# Mutating an antibody Fv against a carrier domain-containing protein

The target was a carrier domain-containing protein from Eubacteriales Family XIII. Incertae Sedis.

Target sequence: MTHEEVFQYLLKTVHNCMPDLDVSRFDRDTRFVDTNIDSMGFMLILSKIEGNTGVHVPETEWPGIQTFGEAADAIARHMES

Starting Fv, numbered sequentially along each chain: VH: EVKLEESGAELVRPGASVTLSCAASGYTFTDFALHWVKQPPVGGLEWIGTLDPGFDITAYNQNFKGRATLTADKSSSTAYMELRSLTSEDSAVYYCTRDGPSDGRDIFHFHMAYWGQGTSVTVSS VL: DIQMTQSPSSLSASLGGKVTITCQSSQDINRVLGWYQHKPGKGPRLLIHYSSTLQPDIPSRFSGSGSGRDYSFSISNLEPEDTATYYCLQNLYAPLTFGAGTKLELK

All structures and binding outcomes were computed from models of the complex, and none was measured.

## Step 1: Heavy-chain T30L

Introducing heavy-chain T30L was predicted to leave binding essentially intact. Thr30, in CDR-H1, hydrogen-bonded to target Lys12 through its backbone, and leucine did the same. A main-chain bond can survive a change of side chain, which probably explained the tolerance. Heavy-chain Ser102 lost contact with target Pro19 at no apparent cost. The starting design remained the incumbent, the best design so far.

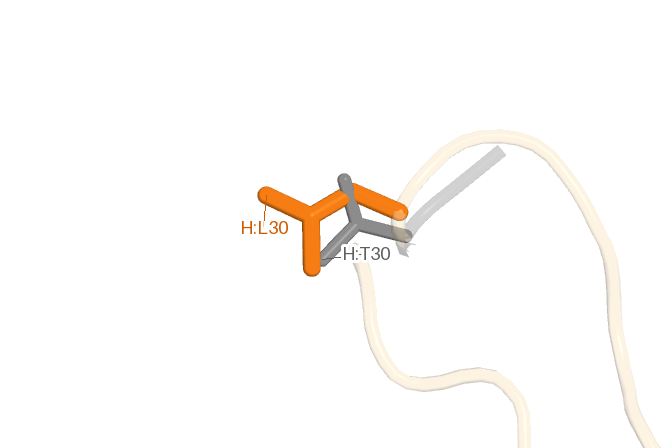
Heavy-chain T30L, with the old side chain gray and the new one orange; target residues, blue in close-ups, are too distant to appear. Only one of the repeated predictions is pictured each time, with dashes for its possible hydrogen bonds; some don't hold up in repeat predictions, and the text doesn't count them.

## Step 2: Light-chain L96R

For light-chain L96R, the computed binding verdict was favorable. Leu96, in CDR-L3, had rested against target Gly51, whereas arginine hydrogen-bonded to target Asn52. Its long side chain and polar tip apparently suited this polar spot. Elsewhere, heavy-chain Phe108 gained a backbone-to-backbone hydrogen bond with target Cys17, while heavy-chain Thr50 lost its bond to the backbone of target Gly51. The variant became the incumbent.

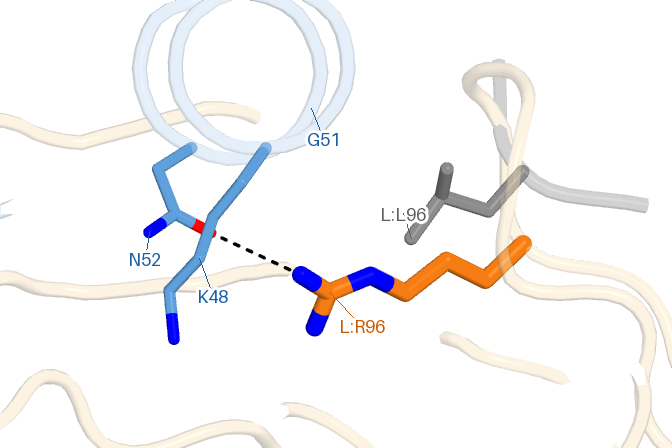
Light-chain L96R with target Lys48, Gly51 and Asn52.

## Step 3: Heavy-chain F55N

According to the structural model, heavy-chain F55N greatly decreased binding. Phe55, in CDR-H2, had lain against target Met1, Gln8, Tyr9 and Lys12. With asparagine, the Fv could not be placed reliably on the target, so no new contacts could be read. A small polar amide probably could not replace the broad nonpolar face of the ring. Phe55 was retained.

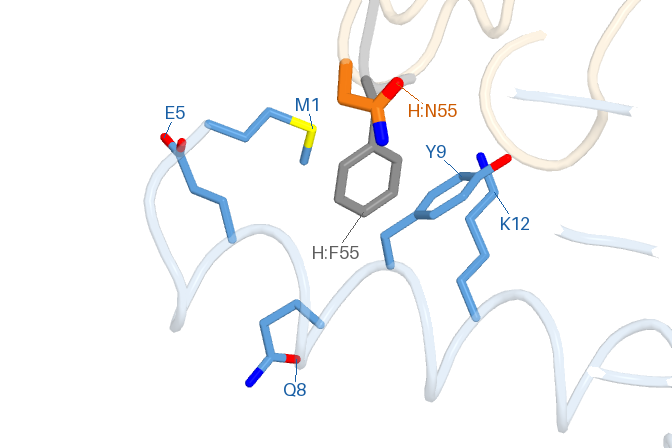
Heavy-chain F55N with target Met1, Glu5, Gln8, Tyr9 and Lys12.

## Step 4: Light-chain A94L and R96S

Introducing light-chain A94L and R96S together was predicted to lower binding sharply. In the incumbent's CDR-L3, Ala94 grazed target Glu50 and Gly51, and Arg96 bonded to target Asn52. The double mutant gave no trustworthy arrangement of the complex. Leucine may have crowded the target helix, and serine may have been too short to replace arginine, but their effects could not be separated. Both were discarded.

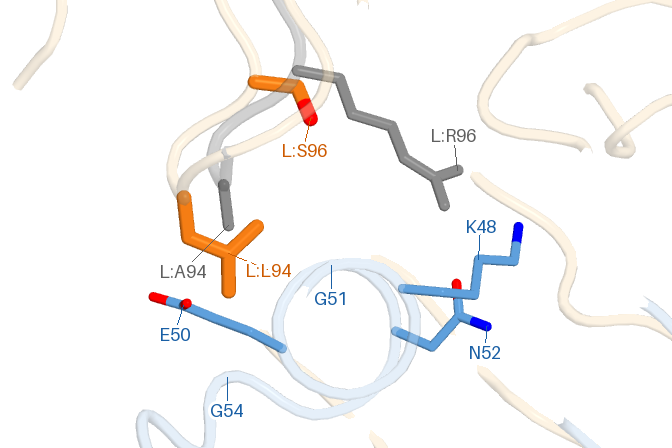
Light-chain A94L and R96S with target Lys48, Glu50, Gly51, Asn52 and Gly54.

## Step 5: Light-chain N30D

The predicted binding verdict on light-chain N30D was unfavorable. Asn30, in CDR-L1, touched target Met43, as did aspartate. Because the two are similar in shape, the likely penalty was a negative charge beside a nonpolar methionine. Heavy-chain contacts also shifted: Ser102 and Ile107 met target Pro19 and Leu44, respectively, while Phe108 left target Gly41 and Phe110 left target Leu44. The incumbent stood.

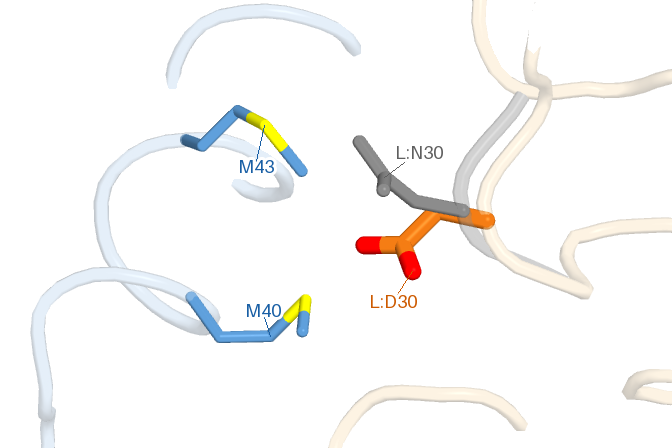
Light-chain N30D with target Met40 and Met43.

## Step 6: Heavy-chain F55Y

In the model, heavy-chain F55Y decreased binding. Tyrosine preserved the CDR-H2 contacts with target Gln8, Tyr9 and Lys12 but lost target Met1. The backbone bond between heavy-chain Phe108 and target Cys17 also disappeared. Taken with F55N, this suggested that the site preferred a wholly nonpolar ring, with even an added hydroxyl unwelcome. Phenylalanine stayed.

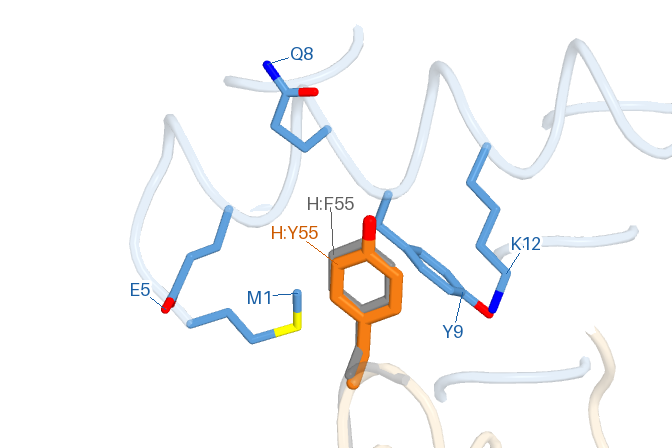
Heavy-chain F55Y with target Met1, Glu5, Gln8, Tyr9 and Lys12.

## Step 7: Heavy-chain D31L and I57E

Introducing heavy-chain D31L and I57E lowered predicted binding severely. Asp31, in CDR-H1, had bonded through its backbone to target Asn16, while Ile57, in CDR-H2, nestled against target Met1, Tyr9 and Thr53. The mutant complex was too uncertain to interpret. Placing a carboxylate on that largely nonpolar patch was a plausible cause, although a contribution from D31L could not be excluded. Neither mutation was kept.

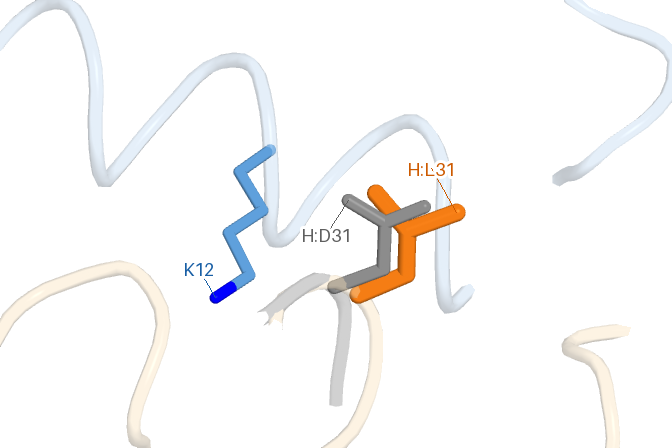
Heavy-chain D31L, with the variant overlaid on the earlier design's pose, beside target Lys12.

## Step 8: Heavy-chain G54Y

For heavy-chain G54Y, the computed binding verdict was neutral. Gly54, in CDR-H2, only brushed target Lys12, whereas tyrosine lay against both target Tyr9 and Lys12. Heavy-chain Asp31 and Asp52 gained hydrogen bonds to target Lys12 and Tyr9, respectively. However, heavy-chain Phe55 exchanged target Lys12 for Glu5, and heavy-chain Phe108 lost its backbone bond to target Cys17. Gains and losses seemed to cancel, and the incumbent was unchanged.

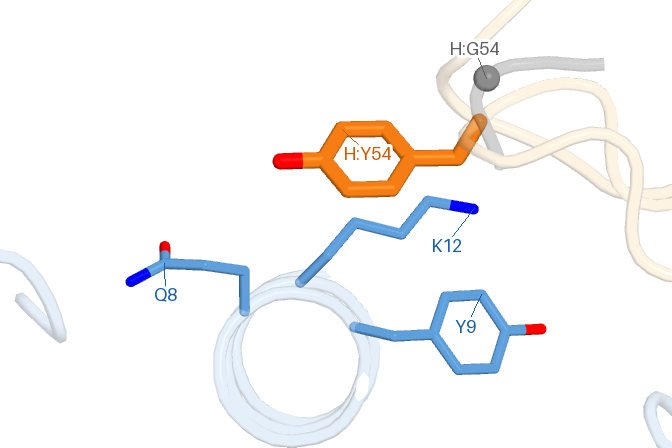
Heavy-chain G54Y with target Gln8, Tyr9 and Lys12.

## Step 9: Light-chain N30Y

According to the structural model, light-chain N30Y increased binding. Where asparagine had touched target Met43, tyrosine reached target Met40 as well. Aromatic rings pack well against methionine, and a preference for nonpolar surface here would also account for the result with aspartate. Light-chain Leu92 and Ala94 settled against target Leu44 and Gly51, respectively, although heavy-chain Phe108 lost its backbone bond to target Cys17. N30Y joined L96R in the incumbent.

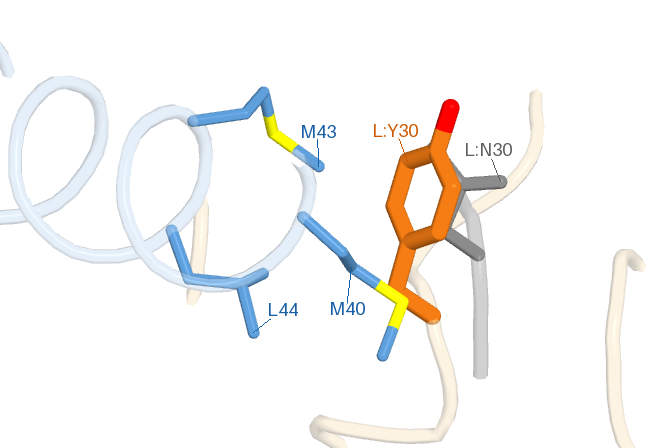
Light-chain N30Y with target Met40, Met43 and Leu44.

## Step 10: Heavy-chain D31S and F108Y

Introducing heavy-chain D31S and F108Y was predicted to raise binding. In CDR-H1, serine shed a negative charge while keeping the backbone bond to target Asn16. In CDR-H3, Phe108 had leaned on target Leu44, and tyrosine additionally covered target Met18 and Gly41. Heavy-chain Pro101 gained contact with target Asn16, while heavy-chain His109 met target Pro19 and formed a backbone-to-backbone bond with target Cys17.

The CDR-H3 loop appeared better seated, but neither mutation was tested alone, so the credit belonged to the pair. Both entered the incumbent.

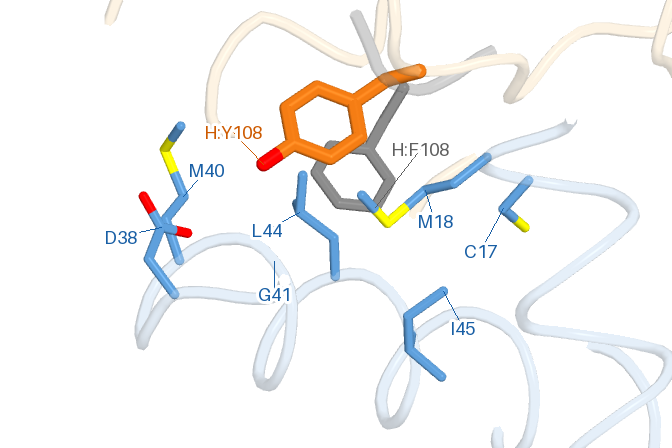
Heavy-chain F108Y with target residues including Cys17, Met18, Gly41 and Leu44.

## Step 11: Light-chain A94T

The predicted binding verdict on light-chain A94T was strongly unfavorable. Ala94, in CDR-L3, had fitted against target Gly51, and threonine instead hydrogen-bonded to that residue's backbone. Heavy-chain Thr50 gained contact with target Asn52, while heavy-chain Pro101 lost target Asn16. A branched, polar side chain may have suited this close approach poorly despite its new bond, but the contacts did not explain so large a loss. Alanine was retained.

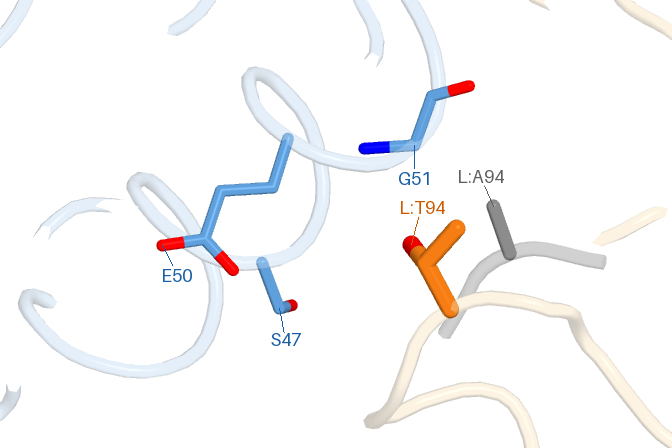
Light-chain A94T with target Ser47, Glu50 and Gly51.

## Step 12: Heavy-chain H109D

Modelling indicated that heavy-chain H109D decreased binding. His109, in CDR-H3, had rested on target Pro19 and bonded to the backbone of target Cys17; aspartate made no consistent contact. Heavy-chain Pro101 also lost target Asn16 and Pro19. A flat ring can stack against proline in a way that a short carboxylate cannot, and losing that support probably loosened the loop. The mutation was dropped.

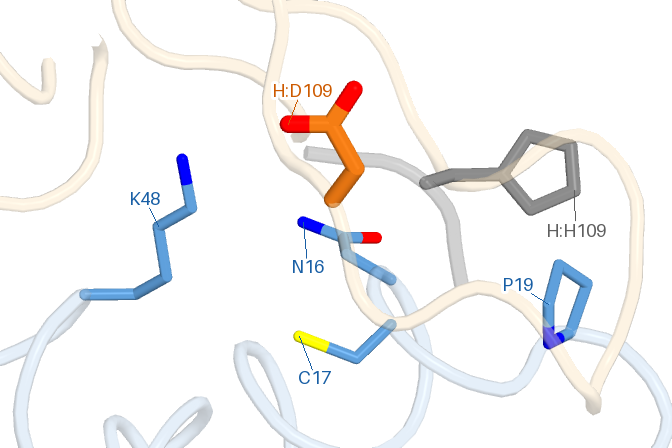
Heavy-chain H109D with target Asn16, Cys17, Pro19 and Lys48.

## Step 13: Light-chain T53N

Introducing light-chain T53N lowered predicted binding. Neither threonine nor asparagine at this CDR-L2 position maintained contact with the target, so the contacts offered no explanation. The incumbent kept Thr53.

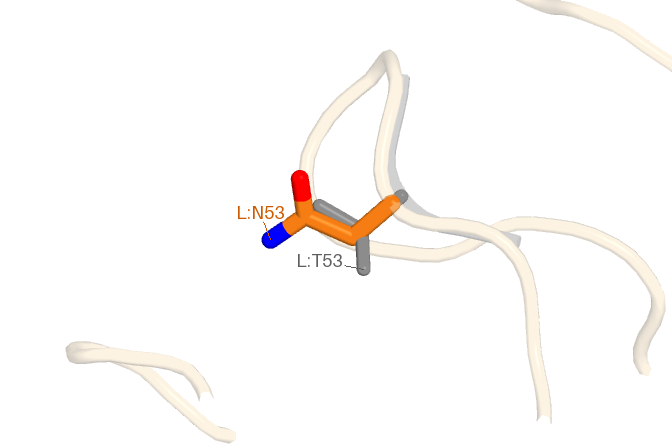
Light-chain T53N, with no target residue near enough to be shown.

## Step 14: Heavy-chain I57L and H109D

For heavy-chain I57L with H109D, the computed binding verdict was unfavorable. In CDR-H2, leucine kept isoleucine's contacts with target Met1 and Tyr9 but lost target Thr53. In CDR-H3, Asp109 this time preserved the backbone bond to target Cys17, yet again lacked the contact with target Pro19. Since H109D had been detrimental alone, the effect of I57L remained unresolved. Neither was carried forward.

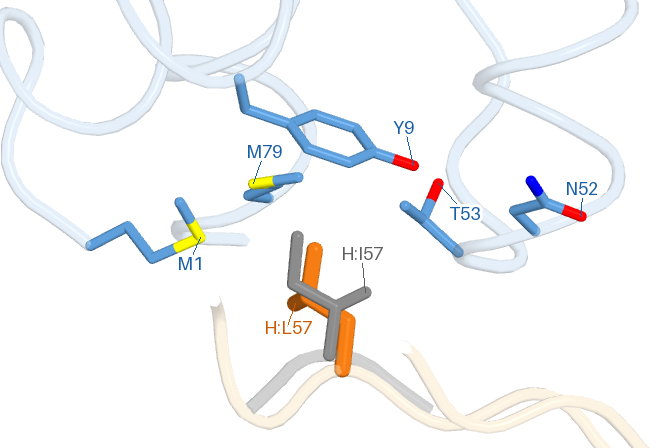
Heavy-chain I57L with target Met1, Tyr9, Asn52, Thr53 and Met79.

## Step 15: Heavy-chain H109D and light-chain A94S

According to the structural model, heavy-chain H109D with light-chain A94S decreased binding. Heavy-chain Asp109 gave up histidine's contacts with target Cys17 and Pro19, and light-chain Ser94 merely skimmed target Gly51, where alanine had packed. Heavy-chain Pro101 lost target Asn16 and Pro19, and light-chain Leu92 lost target Leu44, although heavy-chain Thr50 gained target Asn52. Much of this resembled H109D alone, leaving serine's role uncertain. The incumbent stood.

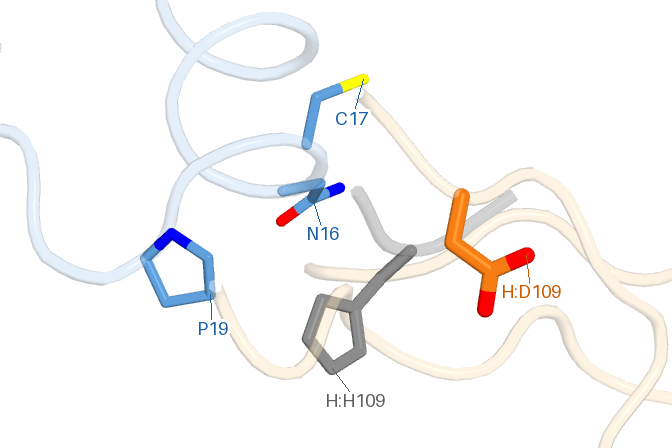
Heavy-chain H109D with target Asn16, Cys17 and Pro19.

## Step 16: Heavy-chain T58N

Introducing heavy-chain T58N was predicted to lower binding. Both residues at this CDR-H2 position made only glancing contact with target Asn52 and Thr53. Heavy-chain Asp52 gained contact with target Tyr9, but heavy-chain Pro101 lost target Asn16 and Pro19. The penalty may therefore have been indirect, arising from a shift in how the loops sat. Thr58 stayed.

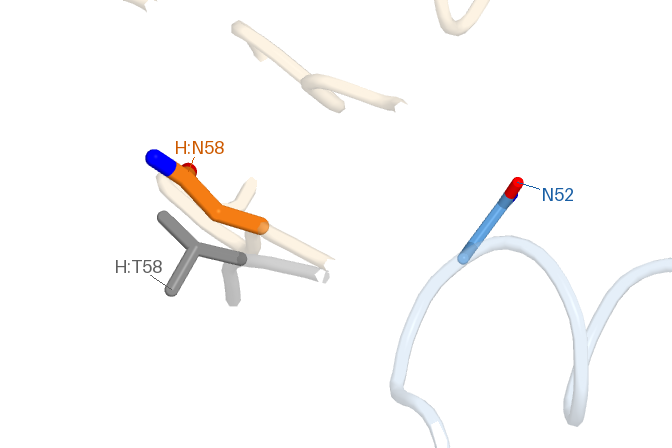
Heavy-chain T58N with target Asn52.

## Step 17: Heavy-chain P101T

The modelled binding verdict on heavy-chain P101T was unfavorable. Pro101, in CDR-H3, had lain against target Asn16 and Pro19, whereas threonine found no lasting contact. Heavy-chain Ser102 picked up target Pro19, but heavy-chain His109 lost both that residue and its backbone bond to target Cys17. Proline restricts the backbone, so it probably shaped the loop as well as supplying packing surface. It was retained.

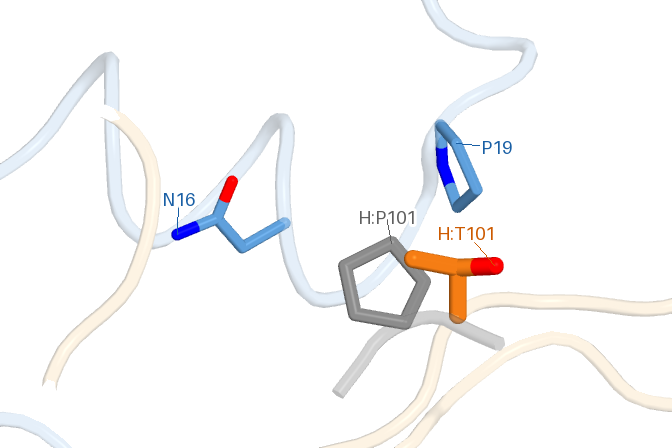
Heavy-chain P101T with target Asn16 and Pro19.

## The design with light-chain N30Y and L96R and heavy-chain D31S and F108Y

The incumbent from step 10 was the best design overall. Its predicted binding was far better than that of the starting Fv, and its interface was modelled with confidence.

Final sequence: VH: EVKLEESGAELVRPGASVTLSCAASGYTFTSFALHWVKQPPVGGLEWIGTLDPGFDITAYNQNFKGRATLTADKSSSTAYMELRSLTSEDSAVYYCTRDGPSDGRDIYHFHMAYWGQGTSVTVSS VL: DIQMTQSPSSLSASLGGKVTITCQSSQDIYRVLGWYQHKPGKGPRLLIHYSSTLQPDIPSRFSGSGSGRDYSFSISNLEPEDTATYYCLQNLYAPRTFGAGTKLELK

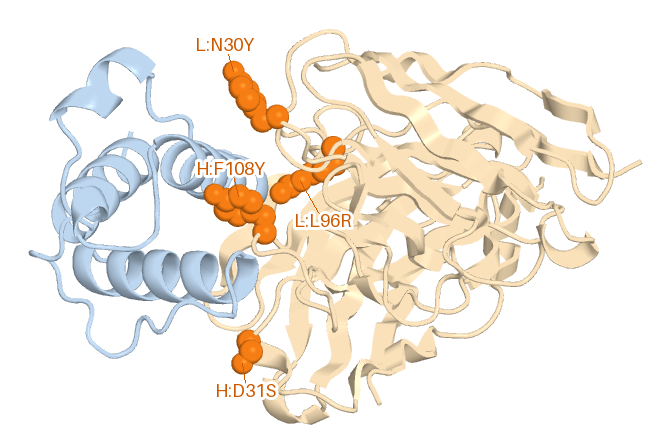
The whole final complex, with the target pale blue, the Fv pale orange and the side chains that differ from the start as orange spheres.

## What the predictions favored against this target

In heavy-chain CDR-H2, the predictions favored nonpolar Phe55 and Ile57 over target Met1 and Tyr9, with the clearest evidence for phenylalanine. In CDR-H3, they favored rings: Pro101 and His109 around target Pro19, and Tyr108 and Phe110 against target Leu44. Heavy-chain Asp52 and Asp99 formed salt bridges with target Lys12 and Lys48, respectively, although, like Phe110, they were never varied. Heavy-chain positions 30 and 31 bonded through their backbones and accepted some change.

In the light chain, the predictions favored aromatic Tyr30 beside target Met43, small Ala94 against target Gly51, and the long hydrogen-bond donor Arg96 reaching target Gly51 and Asn52, despite the nearby positive charge of target Lys48.

The mutations to avoid were those that added polarity at heavy-chain position 55, put aspartate at light-chain position 30 or heavy-chain position 109, or put threonine in place of light-chain Ala94 or heavy-chain Pro101. Asparagine was also disfavored at light-chain position 53 and heavy-chain position 58, so a position with little target contact was not necessarily free to change.